# Shaping a minibinder for a head decoration protein

The target is a head decoration protein.

Target sequence: MSAPYVEMIAGTEQLVSTMGIYVSGKGVVEPLTPLMQDATTGALLLWDGEKPGQAVYLSALTVDTALRTVAQVYKCGVFNIDAVKWPESVTTQVAKIGAFVGSGISVQPLSY

Starting minibinder: GLPLMSEEEFQRRLREAFYYLPRLMFSPDATAEDKRQFLRILEELRRNRPDDPYVIAWADNVPYLPQ

Predicted complex (target, then binder):
Amino acid sequence: MSAPYVEMIAGTEQLVSTMGIYVSGKGVVEPLTPLMQDATTGALLLWDGEKPGQAVYLSALTVDTALRTVAQVYKCGVFNIDAVKWPESVTTQVAKIGAFVGSGISVQPLSY
Amino acid sequence: GLPLMSEEEFQRRLREAFYYLPRLMFSPDATAEDKRQFLRILEELRRNRPDDPYVIAWADNVPYLPQ
């Protein structure tokens, strides 16, 4: 199985990464998945798509959270909105752009 | 035990490897040489800092690199 080859960078701002600490046992995280913080522990979960401004990072790596909980994540950058692995419930550009408001991340269509 | 490479050198190598990873995963311009360089850096990091959680997570991702 292979993923479609999609350009992830949509702007000129540099990518910045940081340490991501995931909640254990929450399945496999794919690259470029919006992440939110667990309200109790502050550790990372997949953003659930319910509230704007709750996505704080994008995943950088495939992580099986049953096996590993620490990996690099992206904390800053301008990413291609179509390269991000959005929750199925999130379908509008407004909701996608709004996911990261307040973070160092933004999403937009590729510049042509 | 004492690290085999300085913390400064480790961080530099880690940043260097981070440069290659998004290219390998997502850039149409990535080459076989880019993959070889990433794997070489990763192996150096694994030898020098086998317990570092970034290094471990990156090693877990080698099978997922595109061809």

All structures and effects on binding described here are computed, not measured.

## Helix 1 and the target's strands

The first design carries F18I/L21I/S27F, which is predicted to make it bind the target worse. In the starting binder, F18 on helix 1 lies against the target's strand residues S17, Q72 and Y74. Binder L21 meets target L61, while S27, in a binder loop, only grazes target Y5 and E7.

The variant cannot be placed reliably on the target, so its contacts are unknown. Isoleucine may be a poor replacement for the broad ring of F18, but the substitutions cannot be judged separately. The starting design remains the running best.

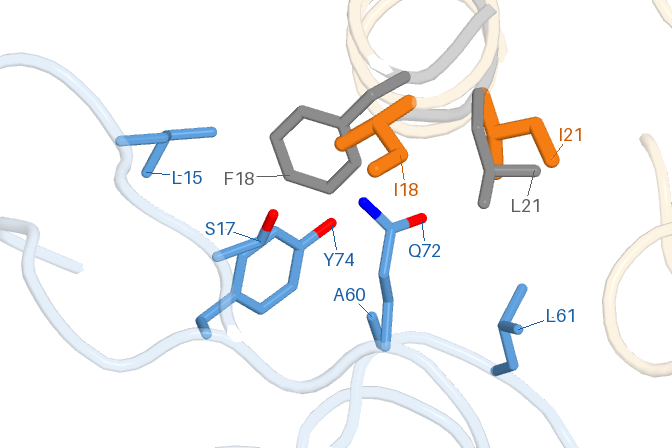
F18I and L21I laid onto the earlier pose near target S17, L61, Q72 and Y74, with old side chains in gray, new ones in orange and target residues in blue. Each close-up shows one of several predicted models, with close polar atoms joined by dashes; the text follows the consensus of the predictions, so the two can differ.

## Helix 3 and the target's L61 to Q72 stretch

D60A probably impairs binding, according to the prediction. D60, on binder helix 3, rests against target R68 and forms a salt bridge with it. Alanine has neither the negative charge nor the reach to do the same, which may explain the decline, although the variant's position on the target is uncertain. D60 stays.

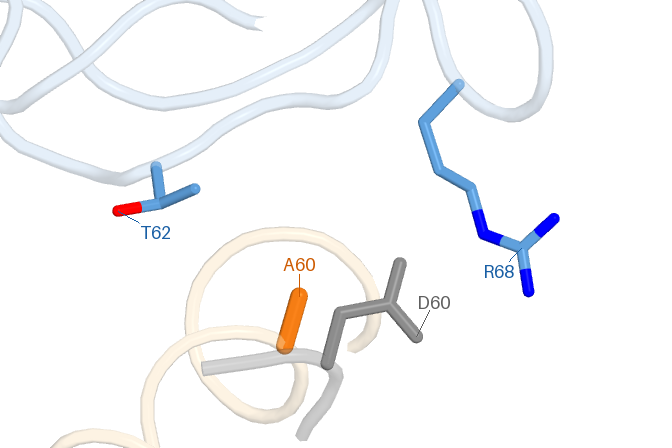
D60A laid onto the earlier pose, beside target T62 and R68.

With I56L, the binder is expected to hold the target more avidly. Both side chains lean on target R68, and the new contact appears elsewhere, between binder Y54 and target V70. Leucine branches farther from the backbone than isoleucine and generally suits a helix better, so it may help helix 3 settle against the target. This design becomes the running best.

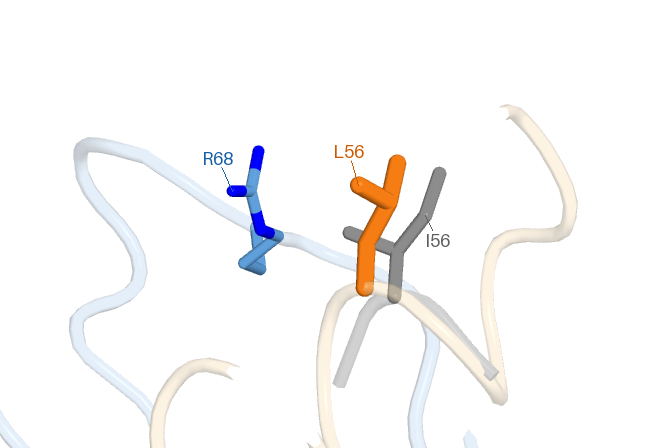
I56L next to target R68.

Adding F18Y/P53V/D60L makes the binder's predicted binding far worse. In the running best, F18 covers target S17, Q72 and Y74, P53 touches target V70, and D60 pairs with target R68. No dependable arrangement emerges for the variant. Leucine cannot form the salt bridge, which echoes D60A, but the added hydroxyl at 18 or the loss of proline at 53 could also contribute. None of the three is kept.

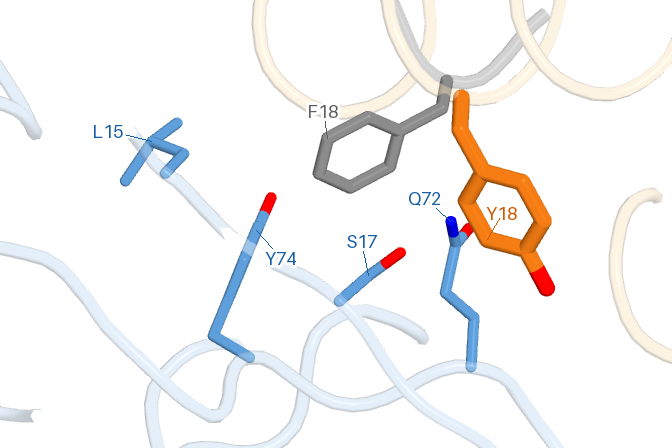
F18Y laid onto the earlier pose, among target L15, S17, Q72 and Y74.

R40I/A57N/W58Y greatly improves computed binding. Position 40, on binder helix 2, has no lasting contact with the target as either residue. On helix 3, A57 touches only target A71, whereas N57 also reaches target L61 and hydrogen bonds to the backbone of target T62. Y58 lies against target L61 and Q72, as tryptophan does, and hydrogen bonds to Q72.

Helix 1 gains contacts too: binder F18 now meets target A60 and L61, and binder M25 reaches that same leucine. This suggests that the two helices fit more closely around the target loop, though this design alone cannot show which substitution is responsible. All three join I56L in the running best.

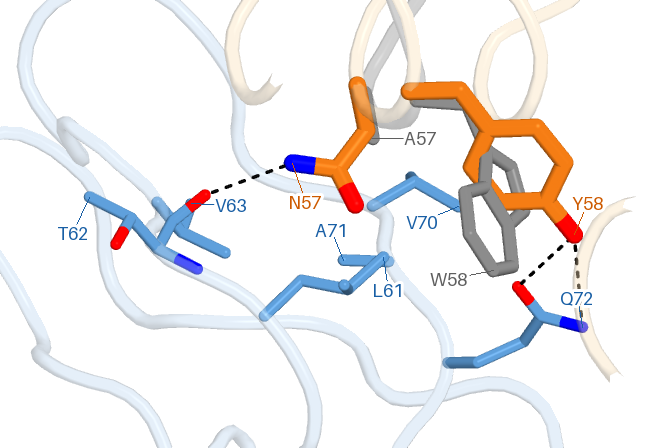
A57N and W58Y facing target L61, T62, A71 and Q72.

With N57A, the modelled binder may well grip the target less avidly. Alanine retains the contact with target A71 but gives up target L61 and the hydrogen bond to the T62 backbone. Binder F18 and M25 also lose touch with target L61. This reversal isolates a contribution from asparagine, plausibly because its short amide can satisfy an exposed backbone group. N57 is retained.

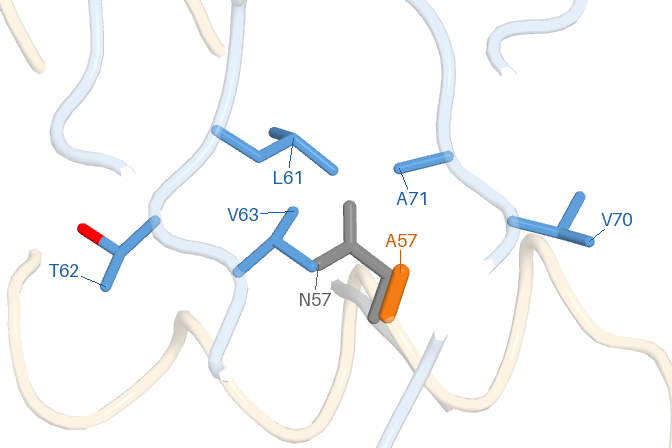
N57A beside target L61, T62 and A71.

## The binder loop near the target's N-terminus

P28N leaves the binder's predicted binding about the same. P28, in the loop after helix 1, only brushes target Y5 and E7, while asparagine rests more fully against Y5. The closer contact brings no clear benefit, a reminder that touching more of the target need not improve a design. The running best keeps its proline.

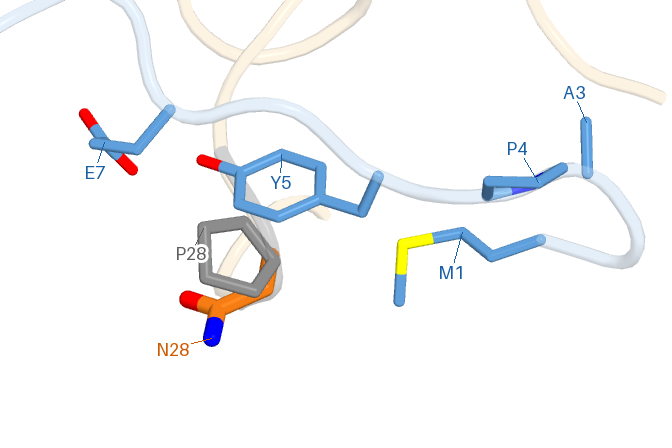
P28N near the target's N-terminal residues, including Y5 and E7.

## The contact face of helix 3

N57Q is predicted to impair binding severely. Binder N57 fits against target L61 and A71 while bonding to the T62 backbone, and the glutamine variant has no trustworthy placement to compare with that. Glutamine offers the same amide on a side chain longer by one methylene, so reach seems to matter here. Alanine's milder decline suggests that extra length is harder to accommodate than a missing amide. Asparagine stays.

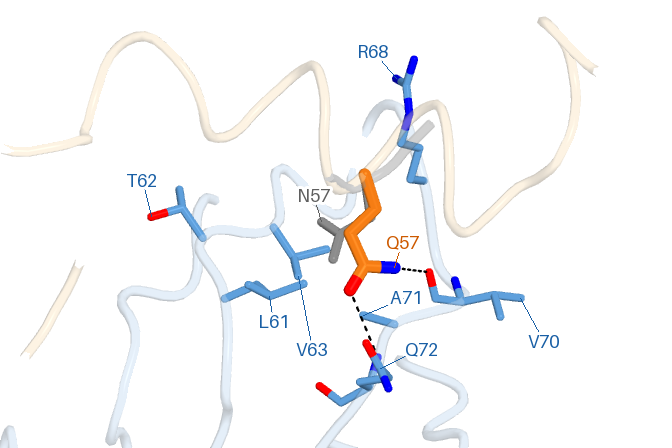
N57Q surrounded by target L61, T62, V70 and A71.

With P53L, the binder is expected to bind far less avidly. Leucine preserves proline's contact with target V70 and adds target M19, and binder N57 gains a hydrogen bond to the V70 backbone. However, binder Y54 loses target A71, and binder F18 and M25 lose target L61. The larger side chain may shift helix 3, buying local contacts at the expense of the wider fit. P53 remains.

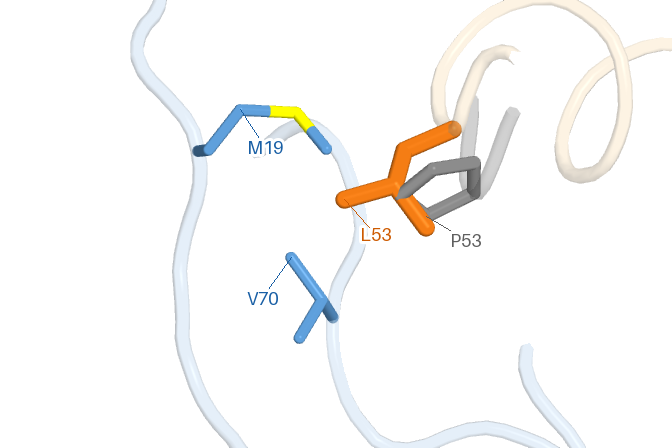
P53L beside target M19 and V70.

Y58W makes the modelled binder bind the target far worse. Both residues sit against target L61 and Q72 and hydrogen bond to Q72, so their own contacts do not explain the gap. Elsewhere, binder Y54 gains a hydrogen bond to the backbone of target T18, but binder F18 parts from target A60 and L61, and binder M25 from L61 as well.

The bulkier indole may keep helix 1 away from this target loop. Tyrosine is kept, and the reversals at 57 and 58 together indicate that both substitutions contribute to the earlier gain.

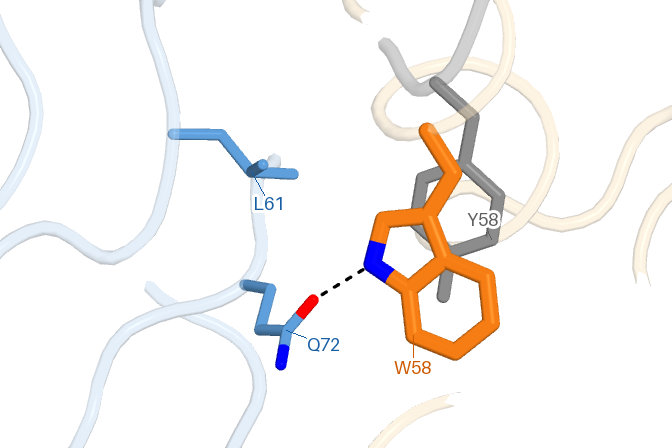
Y58W against target L61 and Q72.

## The middle positions of the helix 1 patch

L21Y probably impairs binding a great deal, by the computed comparison. Tyrosine touches target L61 just as leucine does, and binder P22 picks up target L15. Binder F18, however, loses target A60, L61 and Y74. Position 21 is about a helical turn from F18, so a large ring here may crowd its neighbour out of place. Leucine stays.

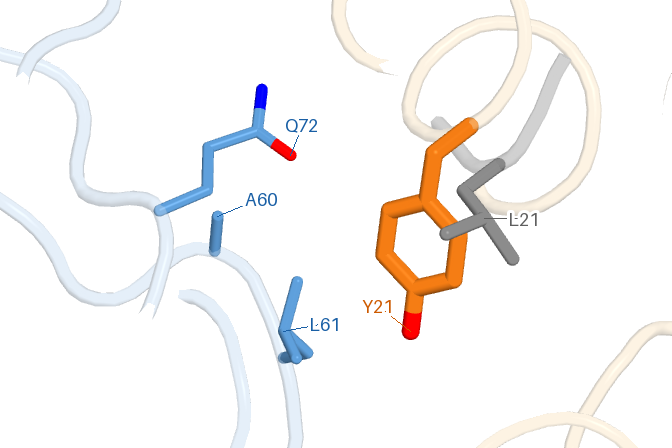
L21Y near target A60, L61 and Q72.

With L24K, the binder's predicted hold on the target is much weaker. L24 only skims target Y5, and lysine finds no consistent partner, yet binder F18 loses target A60 and L61, and binder M25 loses L61 too. The direct contacts do not account for so large an effect. Leucine may support the binder's own packing in a way that charged lysine cannot. The substitution is dropped.

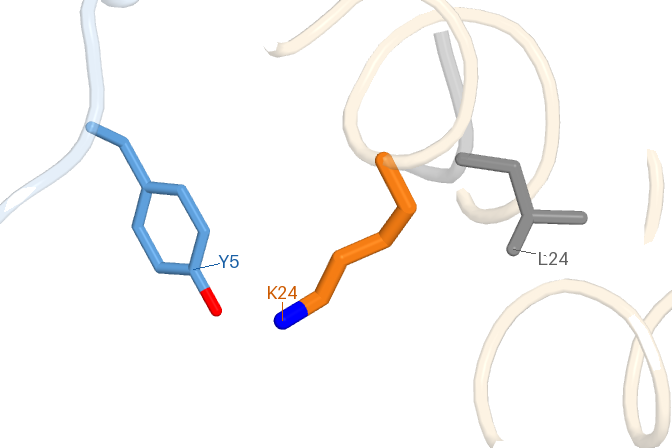
L24K with target Y5.

## Polar side chains along helix 3

N61Y is predicted to make the binder bind far worse. Binder N61 nestles against target L61 and T62 and, like N57, hydrogen bonds to the T62 backbone. Where the tyrosine variant would sit is unresolved. A long aromatic side chain probably cannot reproduce the close approach of a small amide to the target's main chain. The running best is unchanged.

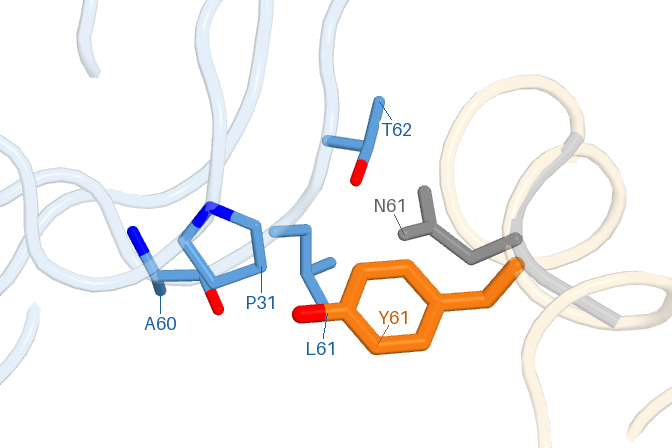
Binder N61Y laid onto the earlier pose, near target P31, A60, L61 and T62.

D60Y impairs computed binding. Tyrosine trades the salt bridge to target R68 for packing against target T62 and L67. Binder N57 gains a hydrogen bond to the backbone of target V70, but both N57 and M25 lose target L61, and binder Y54 loses target M19. Alongside D60A, this suggests that neither a small nor a large neutral residue makes up for the charge pairing. D60 is retained.

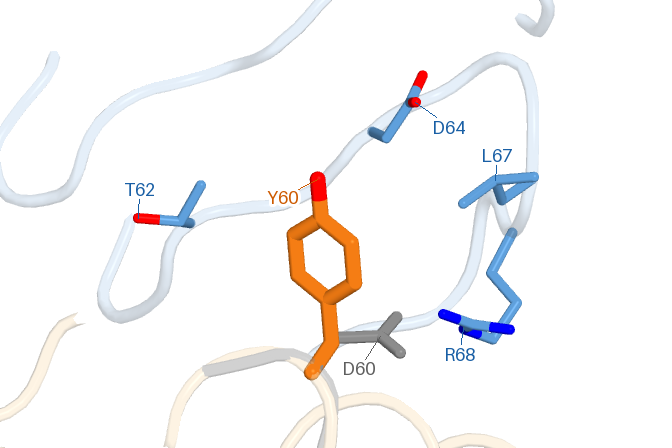
D60Y among target T62, D64, L67 and R68.

With Y54R, the modelled binder may well bind far less avidly. Y54 spreads across target M19, V70, A71 and Q72, of which arginine keeps only M19. Binder N57 switches its hydrogen bond from the backbone of target T62 to that of V70, and binder F18 and M25 come away from target L61. This largely nonpolar strand surface appears to suit a flat ring better than a flexible, charged chain. Y54 stays.

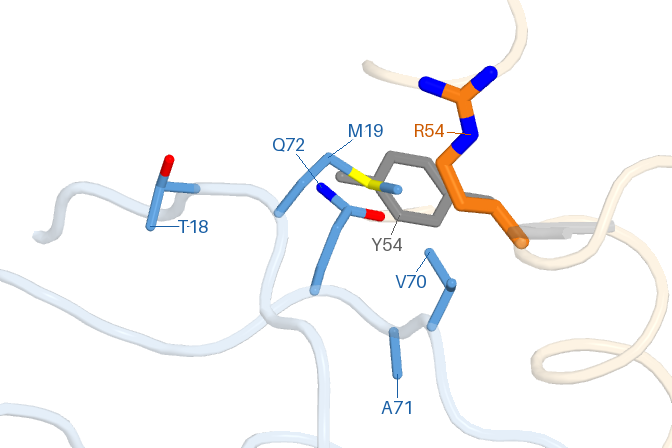
Y54R over target M19, V70, A71 and Q72.

## The edges of the interface and the Q72 contact

P22V makes the binder bind the target better in the prediction. P22, on helix 1, has only glancing contact with target M8 and Y74, and valine only with Y74. Binder M25 and N61 both lose their packing against target L61, so the contacts do not explain the gain. One possibility is that valine steadies the helix by supplying the backbone NH that proline lacks. P22V is carried into the running best.

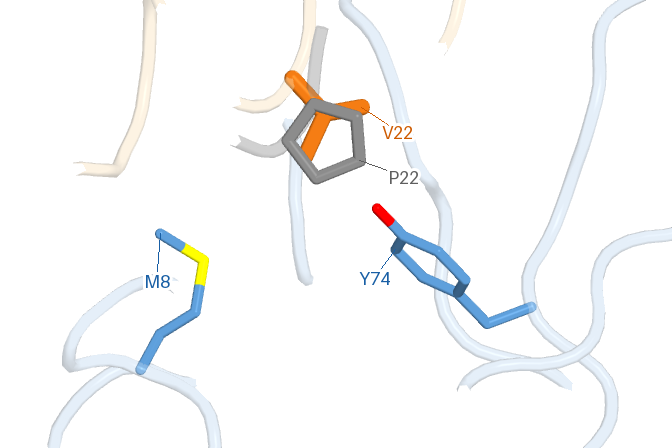
P22V near target M8 and Y74.

L56Y/Y58F/Y64L is expected to impair binding. Each of these helix 3 positions keeps its packing partners on the target: R68 for 56, L61 and Q72 for 58, and T62 for 64. What disappears is the hydrogen bond to Q72, since phenylalanine has no hydroxyl. That is a plausible cause, but the other two substitutions could share the blame. The set is not adopted.

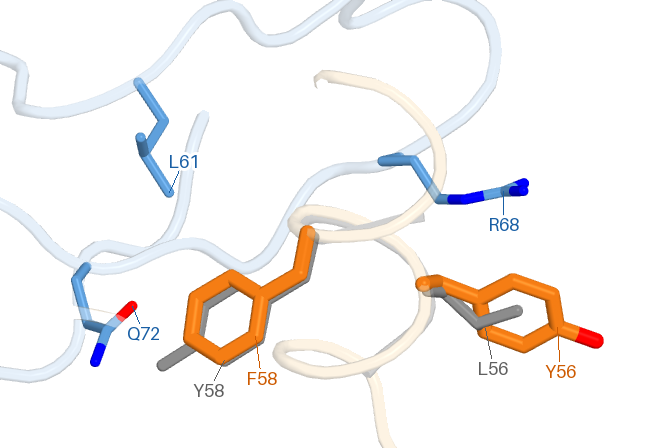
Y58F and L56Y beside target L61, R68 and Q72.

## The interface as a whole

The best design overall carries P22V/R40I/I56L/A57N/W58Y. It is predicted to bind far better than the starting design, and its interface is modelled with confidence.

Final sequence: GLPLMSEEEFQRRLREAFYYLVRLMFSPDATAEDKRQFLIILEELRRNRPDDPYVLNYADNVPYLPQ

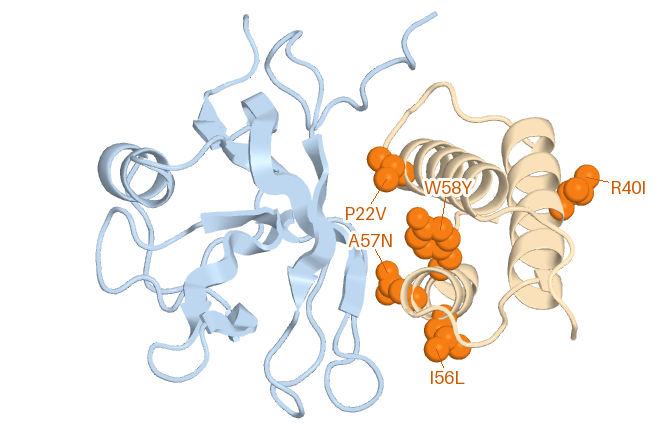
The whole final complex, with the target in pale blue, the binder in pale orange and side chains that differ from the start as orange spheres.

The predictions favor a binder whose helix 3 carries most of the interface with closely sized side chains. They prefer short asparagine amides at 57 and 61, bonded to the backbone of target T62, and tyrosine over tryptophan at 58, against target L61 and Q72. Target R68 is best served by a negative charge at binder position 60, with leucine alongside at 56. The target's strand surface around M19 and V70 suits a compact proline at 53 and an aromatic ring at 54.

On helix 1, the favored arrangement has F18 spanning target S17, A60, L61, Q72 and Y74, with leucines at 21 and 24 and valine in place of proline at 22. R40I is never tested alone, so its value is unknown.

The predictions argue against extra bulk at binder positions 21, 53, 57, 58 and 61, against positive charge at 24 or 54, and against removing the amide at 57 or the acid at 60. Several unfavorable substitutions keep or add local contacts while binder F18 loses target L61, so a new side chain is best judged by how both helices sit on the target afterwards.